The target was the eukaryotic ribosomal protein L35Ae.

Target sequence: MTRLYTKGRILSHTRGKRNTHPTTSLIQLEGVATKQETGFYLGKKIAYVYRAQRAIKGSKIRIIWGKVTRPHGNTGVVRAKFRVNLPPRTFGASCRVMLYPSNI

Starting binder sequence: DDEVERRYLEELKDSSPYEILGLMRIVAGVPGGMSSFFIRIFAKALVRAGASDEEVEAILRRLLSEGLMSKDEVREFREEWRRLQ

The two are predicted to dock like this:
């Protein structure tokens, strides 16, 4: 069975100095136990999909896009940057790392 | 309005049909997720990705069999796909 994405768990978010830099998110990749294994995921696009309270164009579904930037530690955690800062209430929430980004 | 749709399509401009299928599965997994809005976005994204009729039909059959799209949603998607040809 071809995997379309890998599930990730959002562990934490950090802000840059003076609140002027994008938040770095730590993501535990499901099924990834070592730093070596994280290499495959570097540069991959991430989608955080959630349900908002207000509909836009008849849909309450929102997607916040991000990208895996680098490994974090040795236990299968990666650092990621998202287009907009994820709120703290996303701790423990799931996101998806897309495995087939572009047409080559 | 058209700006929201344009923003989603811009994010998907370099996506392969497989990436688009993955997003369709994720969105469809949320109750009410495969609305007419997202049907239009994903159909347009698949056109830009160069998906064939066979690939689109396989995608729709997979999501229907997984219980992620209803027969009505699949019918709406097929209608939109046909319109965009």
């Amino acid at each position: 069975m071809t995997r379309l994405y890998t599930k990730g768990r959002i562990l934490s978010h950090t802000r840059g100095k003076r609140n002027t830099h994008p938040t770095t998110s730590l993501i535990q990749l499901e099924g990834v136990a070592t730093k070596q294994e994280t290499g495959f995921y570097l540069g991959k696009k991430i989608a955080y999909v959630y349900r908002a309270q207000r509909a836009i164009k008849g849909s309450k579904i929102r997607i916040i896009w991000g990208k895996v930037t680098r490994p974090h530690g040795n236990t299968g955690v990666v650092r990621a940057k998202f287009r907009v800062n994820l709120p703290p209430r996303t701790f423990g929430a799931s996101c998806r790392v897309m495995l087939y980004p572009s047409n080559i | 309005d058209d700006e929201v749709e344009r923003r989603y399509l811009e994010e998907l401009k370099d996506s392969s049909p497989y990436e688009i299928l993955g997003l369709m599965r994720i969105v469809a997994g949320v109750p009410g997720g495969m609305s007419s809005f997202f049907i239009r976005i994903f159909a347009k994204a698949l056109v830009r990705a160069g998906a064939s009729d066979e690939e689109v039909e396989a995608i729709l059959r997979r999501l229907l069999s997984e219980g992620l799209m209803s027969k009505d949603e699949v019918r709406e998607f097929r209608e939109e796909w046909r319109r965009l040809q």

All structures and binding effects here were model predictions, and experiments might show otherwise.

## Leucine at position 11

The first mutant carried leucine in place of Glu11, a first-helix residue that formed a salt bridge with target Arg83, lay against Trp65 and made a backbone hydrogen bond to Lys45. Against the incumbent, the best design so far, it lost heavily on predicted affinity. No reliable bound arrangement emerged, perhaps because leucine could not pair with the target's positive charge.

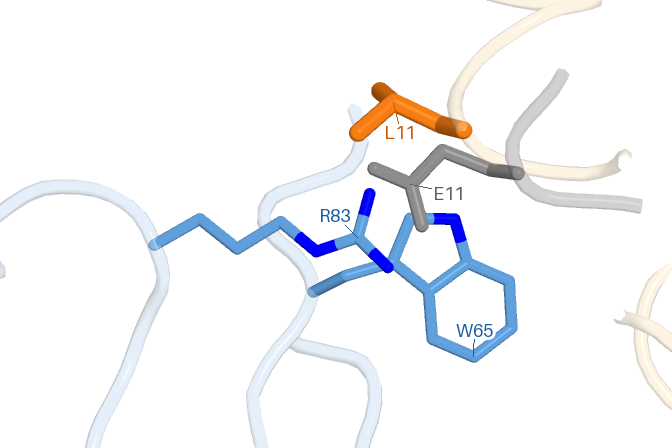
Leucine in place of Glu11 beside target Trp65 and Arg83, with the old side chain gray, the new one orange and target residues blue. Dashes in these pictures mark polar contacts in a single prediction; the description keeps to bonds found in a majority of the models.

## Valine at position 26

In the binder's second helix, Ile26 rested on target Tyr5, Val49, Arg96 and Met98. Introducing valine in its place decreased predicted affinity. Binder Glu19 gained contact with target Tyr100, but valine, one carbon smaller, no longer reached Met98 and probably underfilled the site.

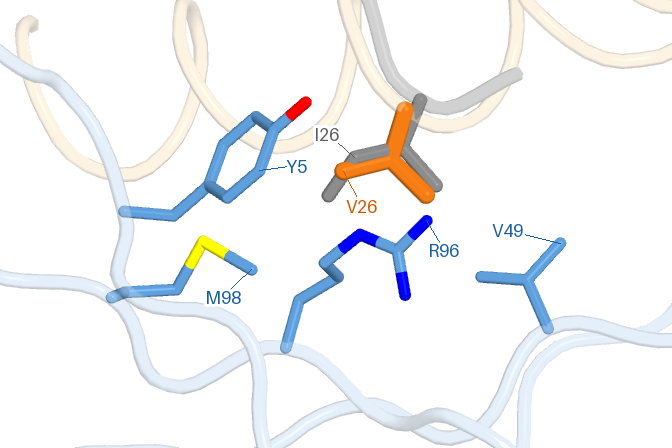
Valine in place of Ile26, with target Tyr5, Val49, Arg96 and Met98.

## Alanine at position 22

This mutant had alanine in place of Gly22, which only grazed target Leu4, Tyr5 and Met98. Its predicted binding was worse than the incumbent's. The added methyl group met Leu4, but may have kept the second helix from settling closely against the target.

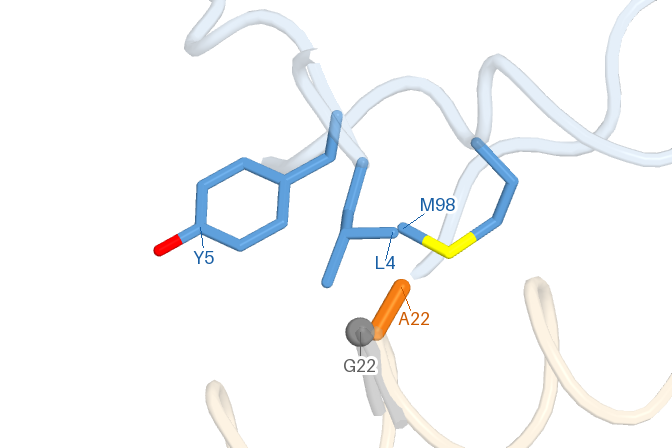
Alanine in place of Gly22, with target Leu4, Tyr5 and Met98.

## Asparagine at position 19

Binder Glu19 formed a salt bridge with target Lys45 and touched Met98. Against the incumbent, the mutant with asparagine in its place lost on predicted affinity. Asparagine touched target Tyr100 and hydrogen-bonded to the backbone of Tyr100 and Pro101, which apparently did not compensate for losing both earlier contacts.

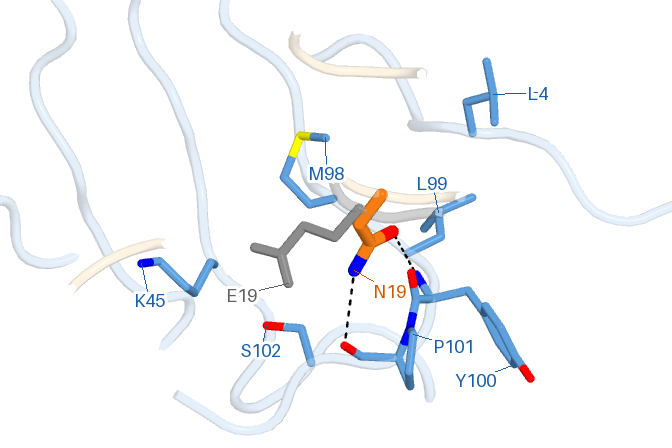
Asparagine in place of Glu19, with target residues including Lys45, Met98, Tyr100 and Pro101.

## Asparagine at position 33

Gly33, in a binder loop, made only glancing contact with target Ile61. Introducing asparagine in its place sharply decreased predicted affinity. The model could not place the mutant with confidence. So faint a contact did not explain this, though the loop may have needed glycine's flexibility or small size.

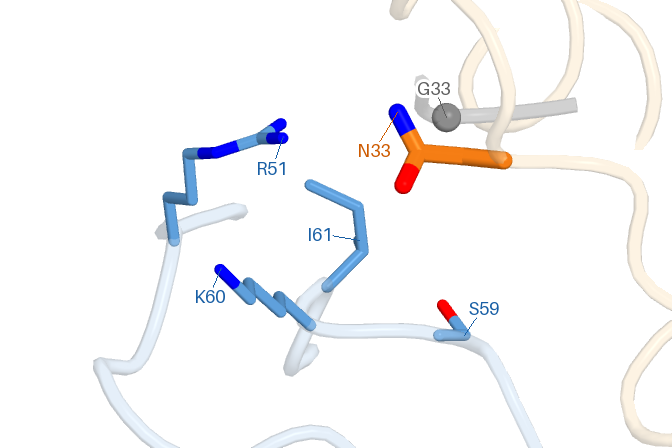
Asparagine in place of Gly33, with target Arg51, Ser59, Lys60 and Ile61.

## Proline at position 14

The edit was proline in place of Asp14, a loop residue that brushed target Ser102 and Asn103. Predicted binding was far worse than the incumbent's. Proline made no lasting contact with the target, and binder Glu19 shifted from target Met98 to Tyr100. The rigid ring may have distorted the loop leading into the second helix.

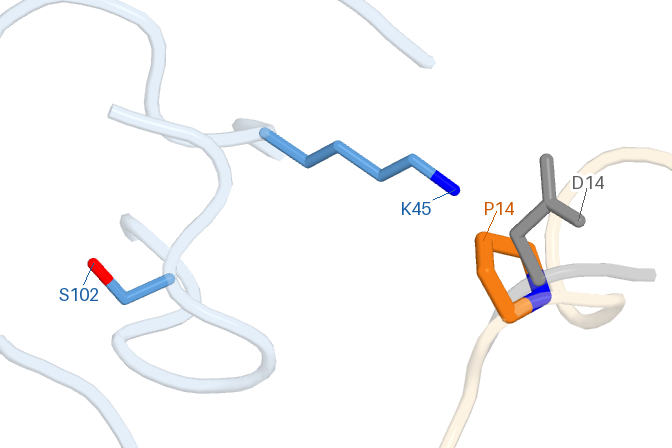
Proline in place of Asp14, with target Lys45 and Ser102.

## Phenylalanine at position 8

Binder Tyr8 lay against target Ile63 and hydrogen-bonded to its backbone. Against the incumbent, the mutant with phenylalanine in its place lost by a wide margin on predicted affinity. Its placement on the target was uncertain. Only a hydroxyl had been removed, suggesting that a wholly nonpolar ring suited this strand poorly.

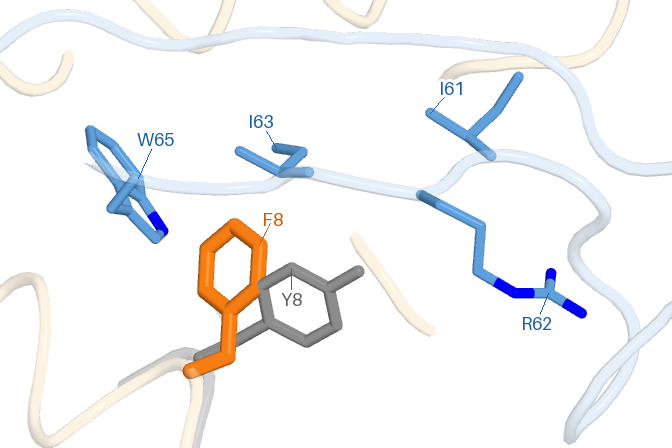
Phenylalanine in place of Tyr8, with target Ile61, Arg62, Ile63 and Trp65.

## Methionine at position 37

In the binder's third helix, Phe37 covered target Lys57 and Ser59. Introducing methionine in its place greatly decreased predicted affinity. Methionine retained only Lys57, and binder Arg40 now lay near that lysine. Loss of the broad ring and repulsion between like charges may both have contributed.

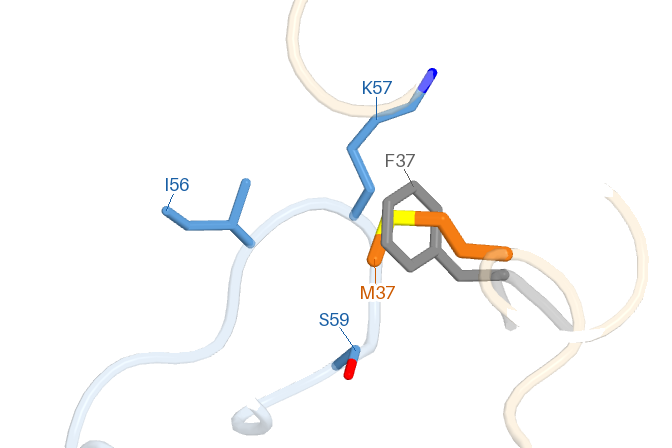
Methionine in place of Phe37, with target Ile56, Lys57 and Ser59.

## Phenylalanine at position 19

This mutant carried phenylalanine in place of Glu19, the binder residue that paired with target Lys45 and touched Met98. Its predicted binding was far better than the incumbent's, and the edit was carried forward. The ring nestled among target Lys45, Trp65, Met98 and Tyr100, probably burying a largely hydrophobic patch that glutamate had covered poorly. Binder Glu11 also took over the salt bridge with Lys45.

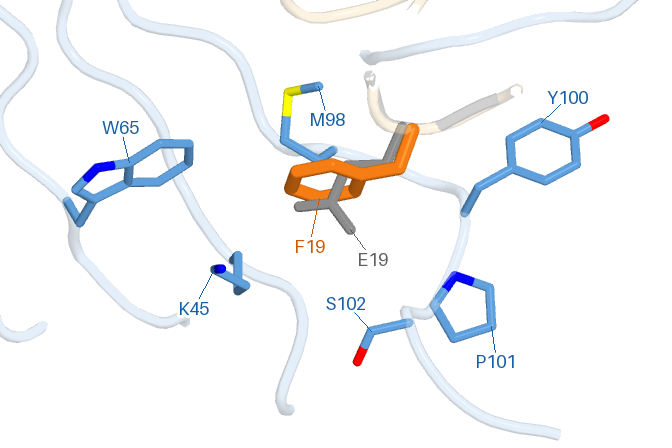
Phenylalanine in place of Glu19, with target Lys45, Trp65, Met98, Tyr100, Pro101 and Ser102.

## Valine at position 11

Binder Glu11 now paired with both Lys45 and Arg83 of the target, while still touching Trp65. Against the new incumbent, the mutant with valine in its place lost heavily on predicted affinity. As with leucine, no dependable complex was obtained, which suggested that the negative charge mattered more than hydrophobic contact here.

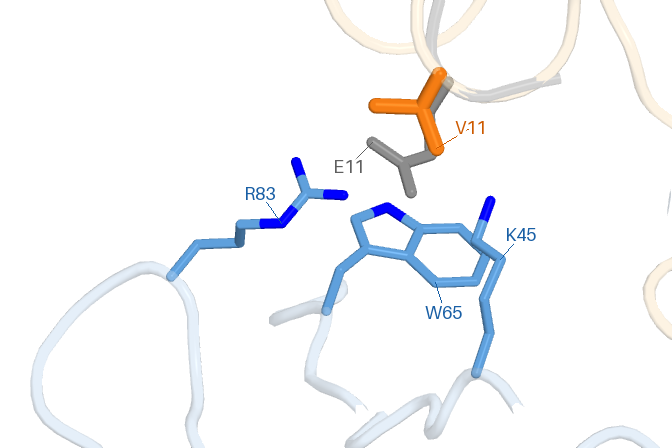
Valine in place of Glu11, overlaid on the earlier design's pose, with target Lys45, Trp65 and Arg83.

## Histidine at position 8

Binder Tyr8 still rested on target Ile63 and hydrogen-bonded to its backbone. Introducing histidine in its place increased predicted affinity, and this mutant became the incumbent. Histidine touched Ile63 without the hydrogen bond, so that bond was dispensable in this design. Binder Val30 gained contact with target Arg51, while binder Asp1 and Leu12 lost theirs with target Lys57 and Trp65, respectively. These shifts did not clearly explain the gain, although histidine, like tyrosine and unlike phenylalanine, offered a ring with polar character.

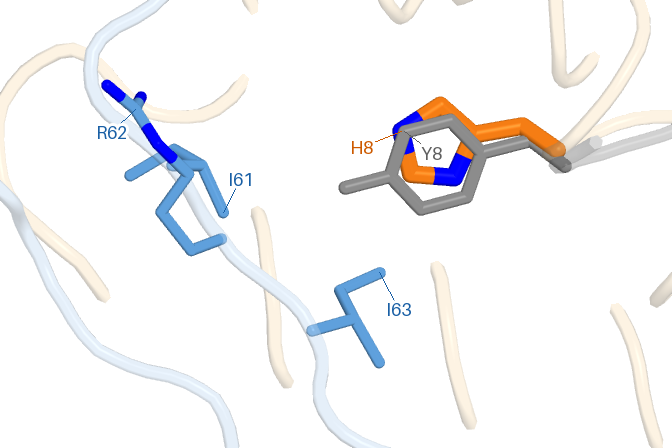
Histidine in place of Tyr8, with target Ile61, Arg62 and Ile63.

## Glutamine at position 19

The edit was glutamine in place of Phe19, which touched target Lys45, Trp65, Met98 and the loop from Tyr100 to Ser102. Predicted binding was far worse than the incumbent's. Glutamine touched only Tyr100 and Pro101, hydrogen-bonding to the backbone of the former. Among other shifts, binder Ser16 and Arg25 lost hydrogen bonds to target Pro101 and Tyr5, respectively. Like asparagine, this amide seemed unable to fill the hydrophobic patch.

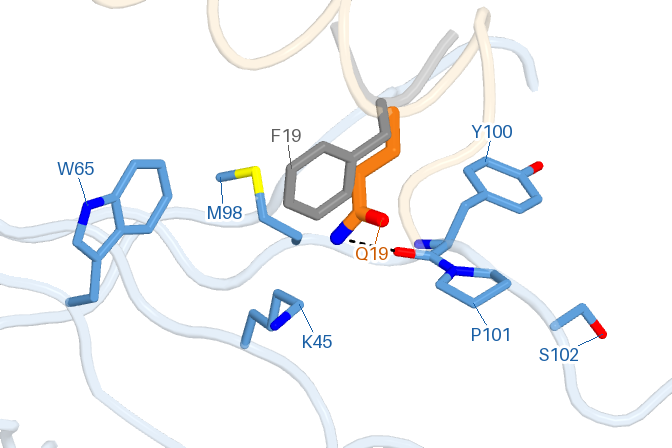
Glutamine in place of Phe19, with target Lys45, Trp65, Met98, Tyr100, Pro101 and Ser102.

## Isoleucine at position 4

Near the binder's amino terminus, Val4 leaned on target Ile56. Against the incumbent, the mutant with isoleucine in its place roughly tied on predicted affinity and was not retained. Isoleucine touched the same residue, so its extra carbon apparently found little more to bury.

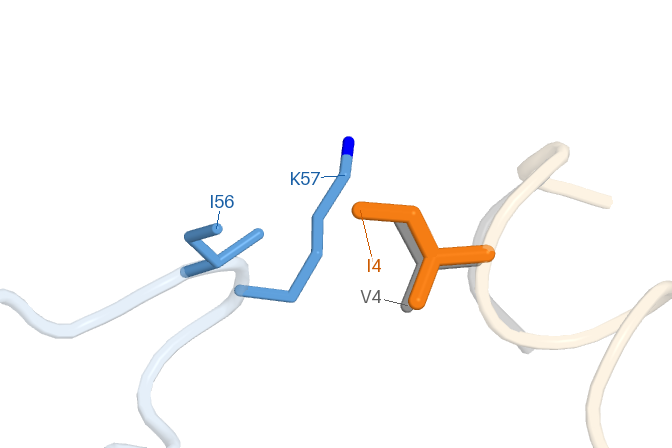
Isoleucine in place of Val4, with target Ile56 and Lys57.

## Lysine at position 15

Binder Ser15, in a loop, lay against target Ser102. Introducing lysine in its place decreased predicted affinity. Lysine kept that contact but approached target Lys45, probably causing repulsion. Binder Glu11 and Ser16 also lost backbone hydrogen bonds to target Lys45 and Pro101, respectively, and new contacts elsewhere evidently did not compensate.

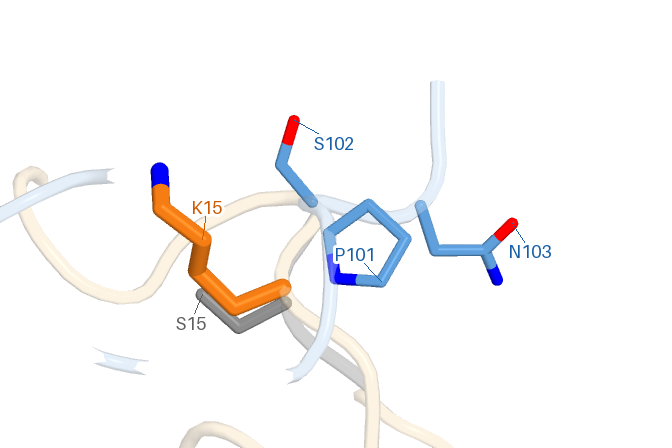
Lysine in place of Ser15, with target Pro101, Ser102 and Asn103.

## Valine at position 8

This mutant had valine in place of His8, which rested on target Ile63. Its predicted binding was far worse than the incumbent's. Valine scarcely reached Ile63, while binder Ser16 and Tyr18 lost interactions with target Pro101 and Leu4, respectively. Together with the phenylalanine result, this suggested a need for both reach and polarity.

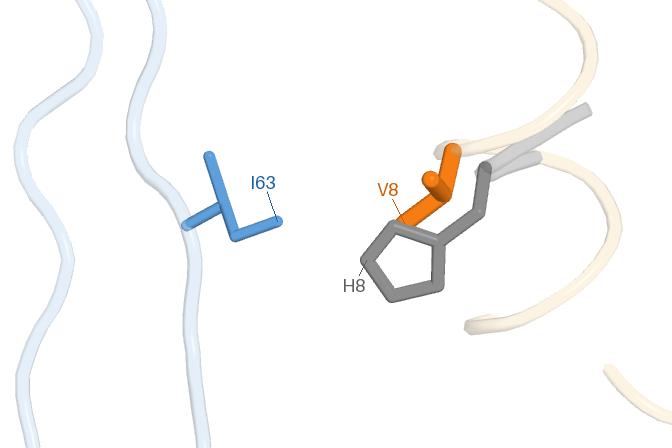
Valine in place of His8, with target Ile63.

## Leucine at position 38

Binder Phe38 spanned target Ser59, Ile61 and Ile63. Against the incumbent, the mutant with leucine in its place lost on predicted affinity. Leucine touched only Ile61, and binder His8 also lost contact with Ile63. The wider aromatic ring probably covered this stretch better.

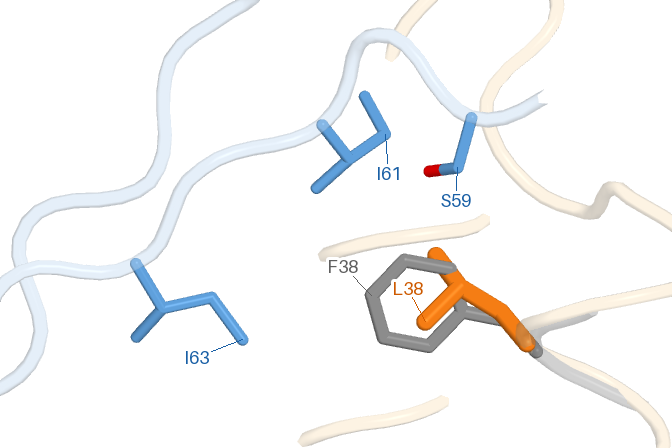
Leucine in place of Phe38, with target Ser59, Ile61 and Ile63.

## What the predictions favored

The best design carried phenylalanine in place of Glu19 and histidine in place of Tyr8. It had a confidently modelled interface and was predicted to bind far better than the starting design.

Final binder sequence: DDEVERRHLEELKDSSPYFILGLMRIVAGVPGGMSSFFIRIFAKALVRAGASDEEVEAILRRLLSEGLMSKDEVREFREEWRRLQ

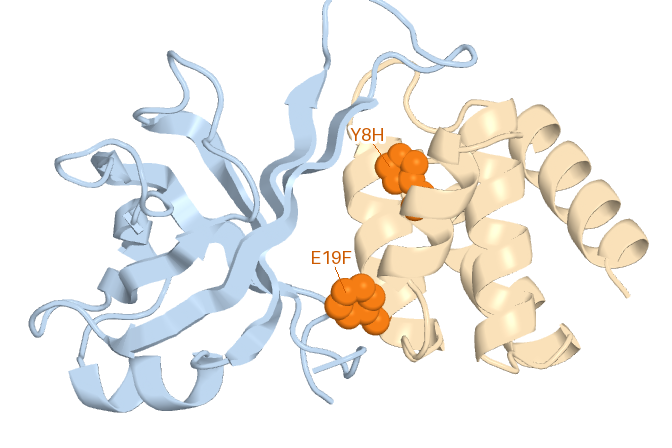
The final complex, with the target pale blue, the binder pale orange and the side chains that differ from the start as orange spheres.

The predictions favored broad hydrophobic coverage, supported by a well-placed negative charge. On the binder, they favored phenylalanine at position 19 for the target patch around Trp65, Met98 and Tyr100, and glutamate at 11 to pair with target Lys45 and Arg83. Position 8 did best with a polar ring, particularly histidine, against target Ile63. Isoleucine at 26 suited the target surface around Val49 and Met98, and phenylalanines at 37 and 38 suited the stretch from Lys57 to Ile63. Position 4 accepted either valine or isoleucine.

The changes to avoid in the binder, by the same predictions, were smaller or nonaromatic replacements at 26, 37 and 38, amides at 19, nonpolar residues at 8 and 11, and lysine at 15, near the target's Lys45. Gly22, Gly33 and Asp14 were also best left alone: each had little contact with the target, yet the replacement tried at each weakened predicted binding.